Student: The target is a STAS/SEC14 domain-containing protein from Hymenobacter: MCSDELEYIREVPGLKVSYDQTNQWLYADWYGEHTPESSAVACQLMLEVAQERRCAKILNDNSNITHSTARITDVGWQWMRDIYASGVYYFVWVSPTSAMDEQMRENALRSSGRPFVVTFPDLASACSWLLRQVVSKEQVGE

The starting binder is: KKTKKELALEDFLKIPKGSLYQVFEPVEKGDYKAFKERLNELMGIELTDEEIKKAFELFKKVDPDNSEDSKKFKKEFKKVMLN

Modelled complex:
């Protein structure tokens, strides 16, 4: 974890969302088993929190998923657009598998590169990258 | 200890090819301004104009779907950034 202190926000089975007060980003901790149905509920939770907190950065951590039958291609387009509309500019995906990552990144790029999506194979690299991103008020809430 | 640039390079070299399409698109279009912006964002630092120019020429030569080209690119990119 990039921070020793996380502010708990909300949870559904398979996803816990916290706020990293030191780094000022949302941390989405996906864990356990996921189905298309549970993933849809979790994605809705992430969107609700993003709309409430108006954070420019999300660290989306999939490294604690143990098994998933979820397919994200049909949900990702509108959801990513809604995430961007909530003020999120940098969206970092931590995923040990590259196949799912490619489809999600392609969907994000089809939305004109918004939010700016990057995938890393490990949490440490994702945190390092996200820390370096500079966000202006003009980029957030345009 | 590692410099900010060395850390940024290490992170960049871990980026899978799906995220690299953000820079391949402007290369294909010849859009140097967009390339510079997106490369700086991917690196998470502001690169020098010389580094960006050299990177642009390297990205022109790589086929993103060819794994051997990608390995060669990463090696050459590392040389550009560390010299």
């Amino acid at each position: 974890m990039c921070s020793d202190e996380l502010e708990y926000i909300r949870e559904v089975p398979g996803l816990k969302v916290s706020y990293d007060q030191t780094n000022q980003w949302l941390y989405a901790d996906w864990y356990g088993e996921h189905t298309p149905e549970s993933s849809a509920v979790a994605c809705q939770l992430m969107l609700e929190v993003a709309q409430e907190r108006r954070c420019a950065k999300i660290l989306n951590d999939n490294s604690n998923i143990t098994h998933s039958t979820a397919r994200i291609t049909d949900v990702g387009w509108q959801w990513m657009r809604d995430i961007y509309a909530s003020g999120v500019y940098y969206f970092v995906w931590v995923s040990p598998t590259s196949a799912m990552d490619e489809q999600m990144r392609e969907n994000a790029l089809r939305s004109s590169g918004r939010p700016f999506v990057v995938t890393f194979p490990d949490l440490a690299s994702a945190c390092s990258w996200l820390l370096r991103q500079v966000v202006s008020k003009e980029q957030v809430g345009e | 200890k590692k410099t900010k640039k060395e850390l940024a390079l290490e992170d960049f070299l871990k980026i899978p090819k799906g995220s690299l399409y953000q820079v391949f698109e402007p290369v294909e279009k010849g859009d140097y301004k967009a390339f510079k912006e997106r490369l700086n964002e991917l690196m998470g630092i502001e690169l020098t104009d010389e580094e960006i120019k050299k990177a642009f020429e390297l990205f022109k030569k790589v086929d993103p779907d060819n794994s051997e080209d990608s390995k060669k690119f990463k090696k050459e990119f590392k040389k550009v950034m560390l010299n």

How does it sit?

Tutor: The binder's I15, P16, S19 and Q22 lie along the target strand from F116 to F120. Its A8 and D11 meet a target helix around R132, while its E41, L42 and M43 reach Y89, F116, W129 and R132. All structures and binding effects here are computed estimates, untested by experiment.

Student: How does E41I affect recognition of the target?

Tutor: Predicted recognition improves greatly, making this mutant the parent sequence. The binder gives up a hydrogen bond to target Y89, stays against F116, and gains backbone hydrogen bonds to W129 and Q133. A nonpolar side chain probably suits this aromatic patch better than a charge.

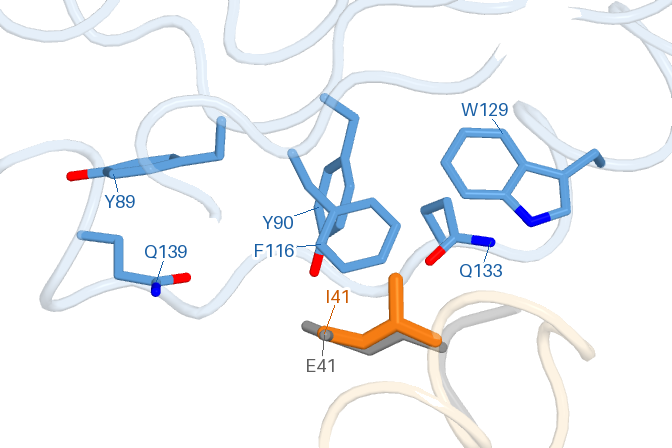
E41I near target Y89, F116, W129 and Q133, with the old side chain gray, the new one orange and target residues blue. In every panel, a dashed line is a polar contact in that particular model; some don't hold up in repeat predictions, and the text doesn't count them.

Student: Is L42G positive, negative or null for affinity?

Tutor: Negative, the prediction says. Leucine rests on target F116 and hydrogen-bonds to W129 through its backbone. Glycine, with no side chain, hardly reaches either.

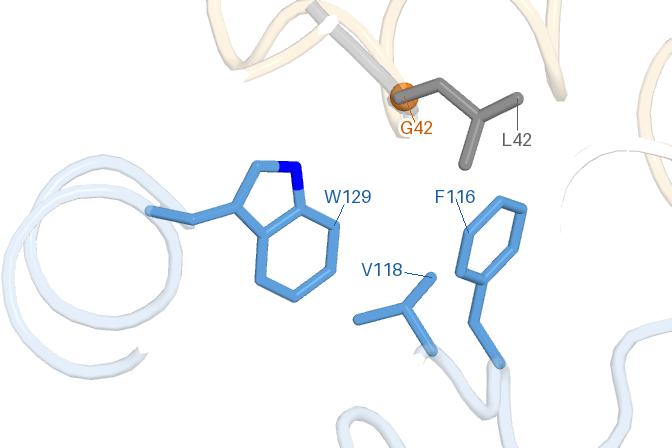
L42G beside target F116, V118 and W129.

Student: Does S19A improve binding?

Tutor: No, a regression is predicted. Serine lies against target V118 and hydrogen-bonds to the T119 backbone. Alanine keeps no stable contact, suggesting the hydroxyl anchors this spot.

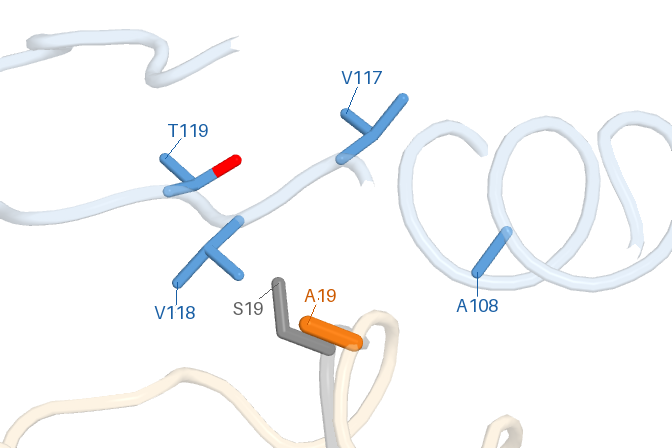
S19A beside target V117, V118 and T119.

Student: What does K14F/L42Q do to recognition?

Tutor: It suffers badly in the model, with no reliable bound arrangement. Lysine had contacted target P121, D122 and S125, and leucine F116. Losing a salt bridge or putting a polar group against a ring could each hurt, but the two cannot be separated here.

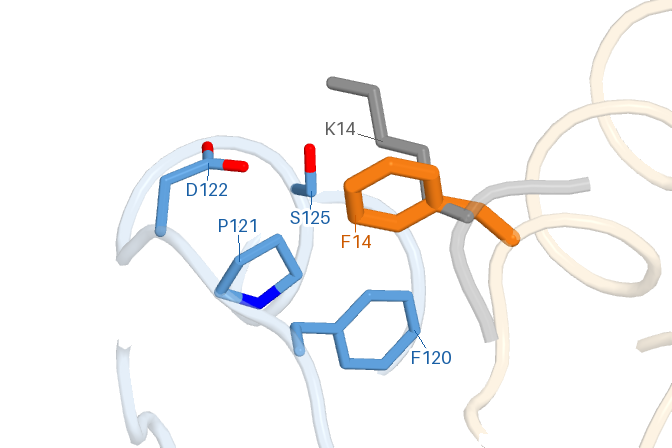
K14F with target F120, P121, D122 and S125.

Student: How would you rate M43E for affinity?

Tutor: Strongly negative, most likely. Methionine's backbone hydrogen-bonds to target R132, whereas glutamate only grazes W129 and R132, forming no salt bridge. That alone hardly explains so large a drop.

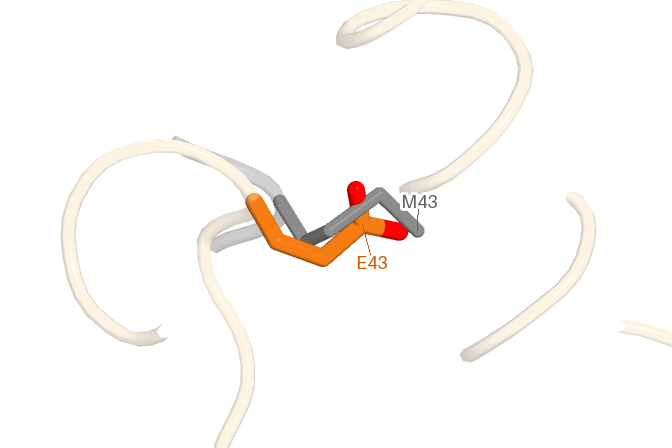
M43E, with no target residue close enough to be drawn.

Student: Is A8L an improvement?

Tutor: No, a large predicted regression. Leucine presses on target R132, which alanine only brushes in the parent, but the binder loses hydrogen bonds to R105, R132 and Q133. The extra bulk may shift its seating.

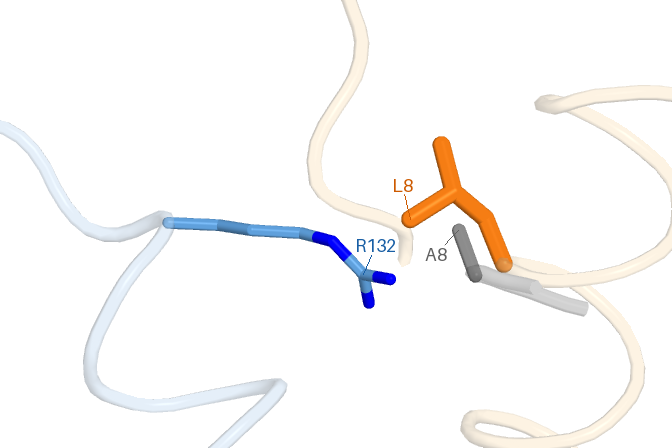
A8L beside target R132.

Student: How does recognition respond to D11W?

Tutor: It is expected to suffer. Tryptophan lies against target S128 and R132, but sacrifices aspartate's hydrogen bond and salt bridge to them. Binder K14 also loses its salt bridge to target D122.

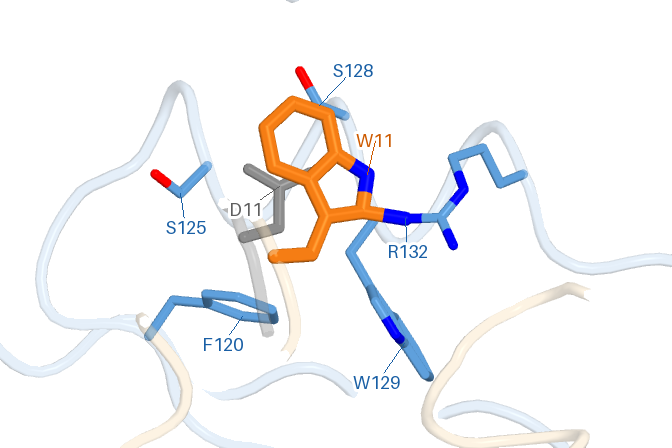
D11W near target S128, W129 and R132.

Student: Positive, negative or null for I15L?

Tutor: Negative, by prediction. Isoleucine touches target V118 and F120, leucine only F120. Both are equally large, so branching near the backbone seems to matter.

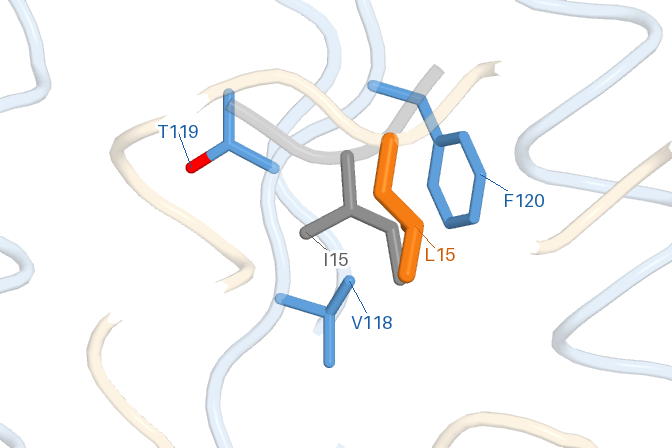
I15L beside target V118, T119 and F120.

Student: Does L42I bind better?

Tutor: No, modelled binding is worse. Both residues touch target F116 and make the backbone hydrogen bond to W129, so the contacts leave this unexplained.

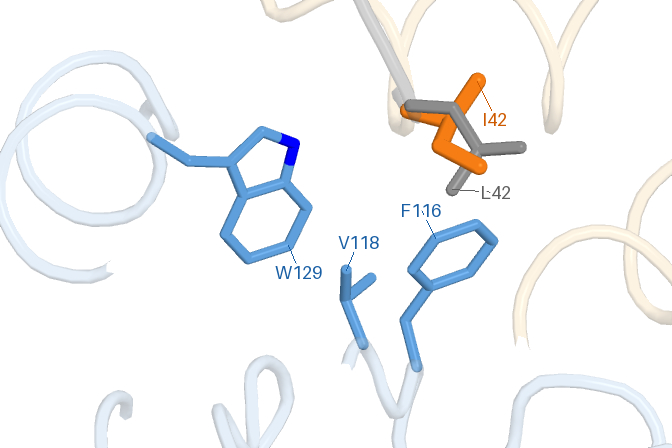
L42I beside target F116, V118 and W129.

Student: Can you help me understand the effect of G18I?

Tutor: Predicted recognition suffers greatly. Isoleucine meets target D101 and R105, but glycine's backbone hydrogen bond to D101 disappears, as does binder Y21's bond to R105. There may be little room here.

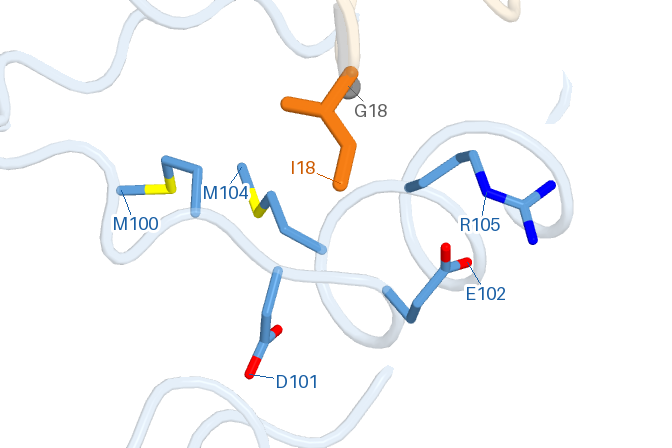
G18I near target D101, M104 and R105.

Student: And your affinity rating for G44I?

Tutor: Strongly negative, most likely. Isoleucine leans on target W129 and R132, which glycine scarcely reaches, while distant binder K14 loses its hold on target P121, D122 and S125. Filling this loop position may tilt the binder.

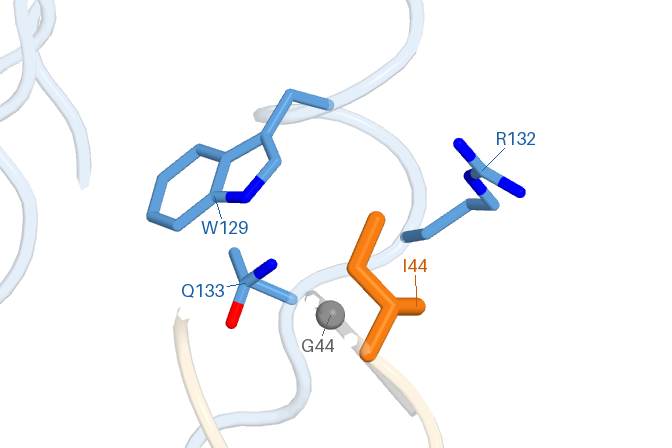
G44I beside target W129, R132 and Q133.

Student: Is I41K a step up in binding?

Tutor: No, a predicted step down. Lysine retains target F116 and the backbone bond to W129 but loses the one to Q133. Both charges now trail isoleucine, supporting a nonpolar preference.

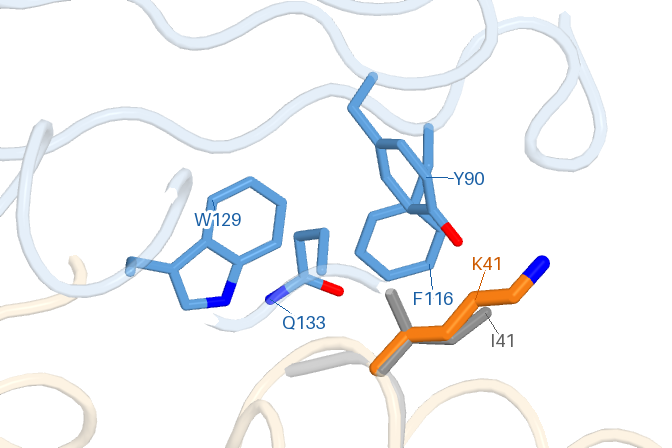
I41K among target Y90, F116, W129 and Q133.

Student: What happens to recognition with Y21N?

Tutor: It declines in the model. Tyrosine lies against target R105 and hydrogen-bonds to it. Asparagine, apparently too short, merely skims L109.

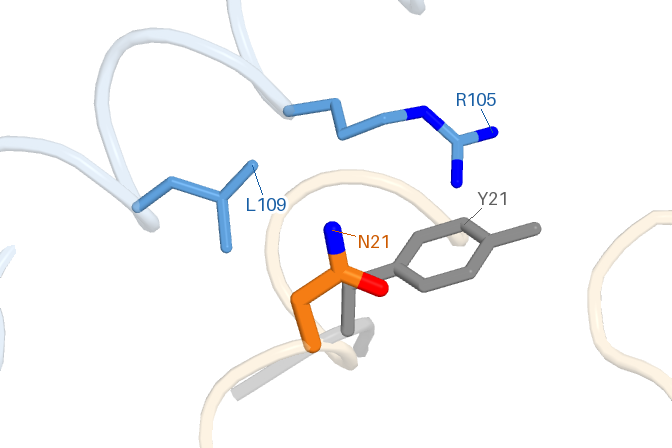
Y21N near target R105 and L109.

Student: How does K17Y rate for affinity?

Tutor: Negative, most likely. Either residue makes only glancing contact with target D101. Losing a positive charge near that acid might matter, but the contacts show no clear cause.

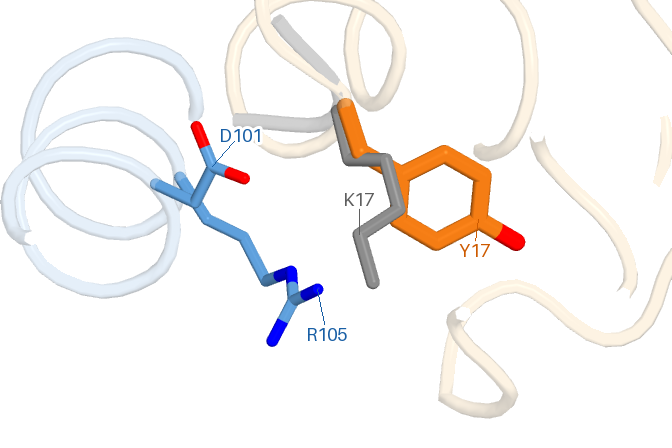
K17Y near target D101 and R105.

Student: Does G18K improve on the parent?

Tutor: No, binding is predicted to weaken. Lysine reaches target A99 but, like isoleucine, forfeits the backbone bond to D101. The K14 salt bridge to target D122 goes too. Glycine's small size again looks useful.

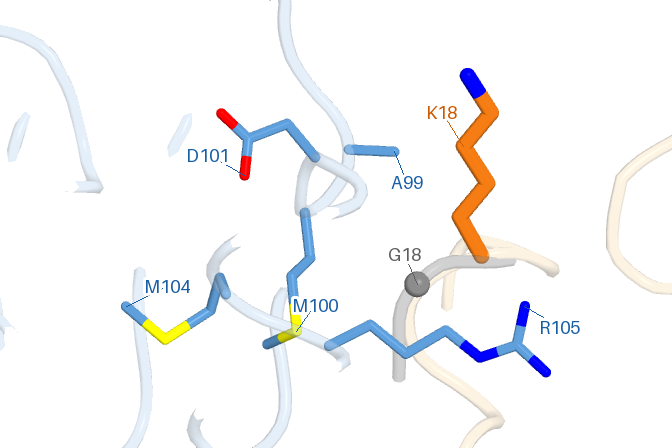
G18K near target A99, D101 and R105.

Student: How does P16F affect recognition?

Tutor: Predicted recognition improves, and this becomes the parent sequence. Proline touches only target T119, while phenylalanine spreads across S95, T97, S98, T119, F120 and P121. It also forms a backbone-to-backbone hydrogen bond with T119, plausibly using the NH that proline lacks.

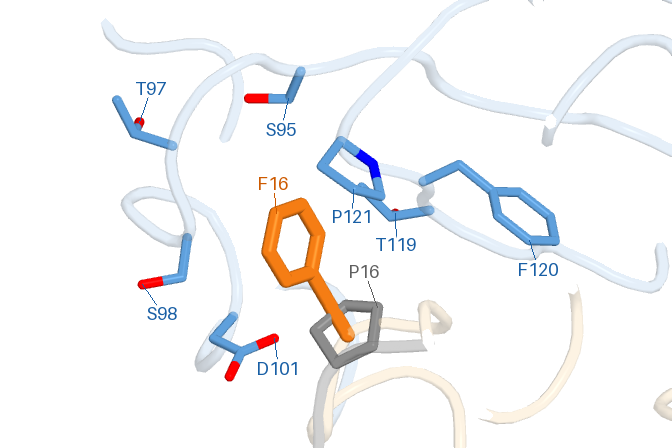
P16F among target S95, T97, S98, T119, F120 and P121.

Student: Is D11R/L42I positive, negative or null?

Tutor: Positive for predicted affinity, so both mutations enter the parent sequence. Arginine loses aspartate's salt bridge to target R132, but still hydrogen-bonds to S128 and lies along F120 and W129. Position 42 keeps its contacts. Binder G44 replaces M43 in bonding to R132, and Y21 trades its R105 hydrogen bond for contact with target L109. L42I alone fared worse in an earlier parent, which points toward arginine, but D11R never appears alone.

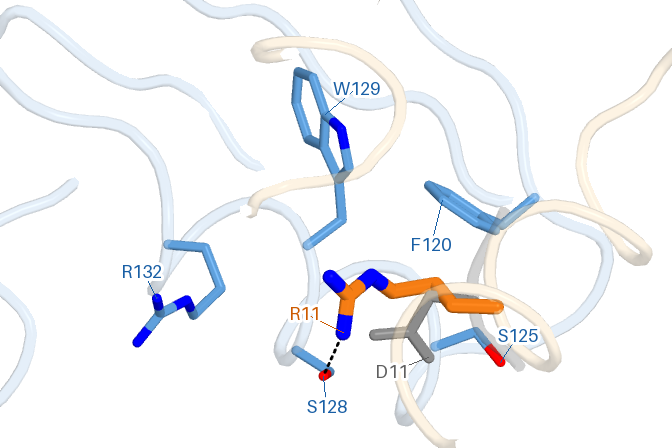
D11R near target F120, S128, W129 and R132.

Student: Does F16M represent an improvement?

Tutor: No, a computed regression. Methionine preserves the backbone bond to target T119 but loses S95, T97 and P121, suggesting the ring's broad coverage matters in itself.

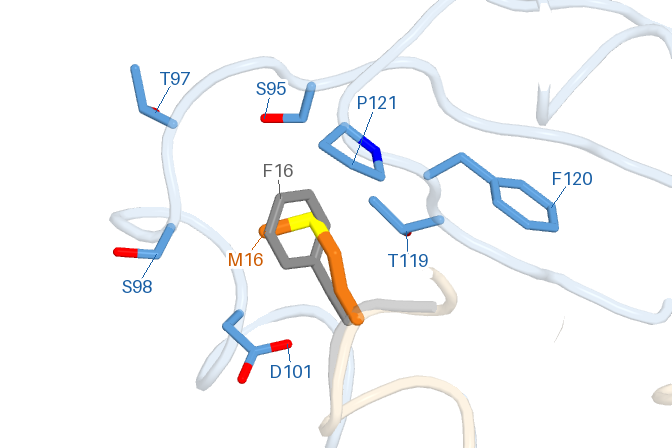
F16M among target S95, T97, S98, T119, F120 and P121.

Student: Which design is best overall?

Tutor: The one carrying D11R/P16F/E41I/L42I, with a confidently modelled interface and far better predicted binding than the start: KKTKKELALERFLKIFKGSLYQVFEPVEKGDYKAFKERLNIIMGIELTDEEIKKAFELFKKVDPDNSEDSKKFKKEFKKVMLN

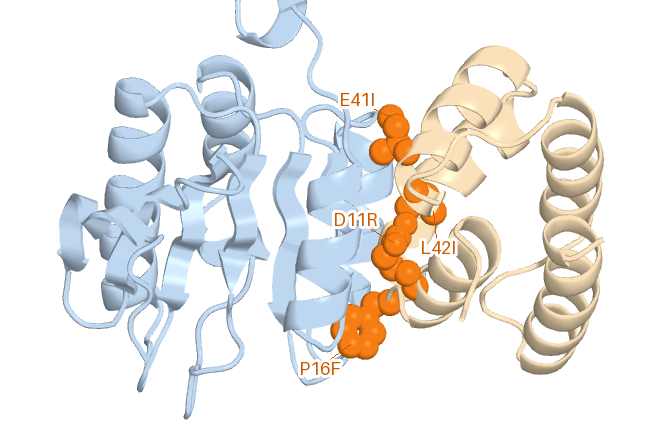
The final complex, with the target pale blue, the binder pale orange and side chains that differ from the start as orange spheres.

Student: What does this target want from a binder?

Tutor: The predictions favor close coverage of the target strand from F116 to F120 and the surfaces beside it. On the binder, that means isoleucine at 15, an aromatic ring at 16, a serine hydroxyl at 19 for the T119 backbone, and nonpolar side chains at 41 and 42 against F116. Around that core, they favor tyrosine at 21 against target R105 and L109, and arginine at 11, at least alongside I42. Lysine at 14 pairs with target D122, though its contribution is not isolated.

They also favor keeping binder A8, G18 and G44 small, since larger residues there add local contacts but cost others. Avoid charge at 41, glutamate at 43, tyrosine at 17 and tryptophan at 11, and do not assume that a swap between leucine and isoleucine is harmless.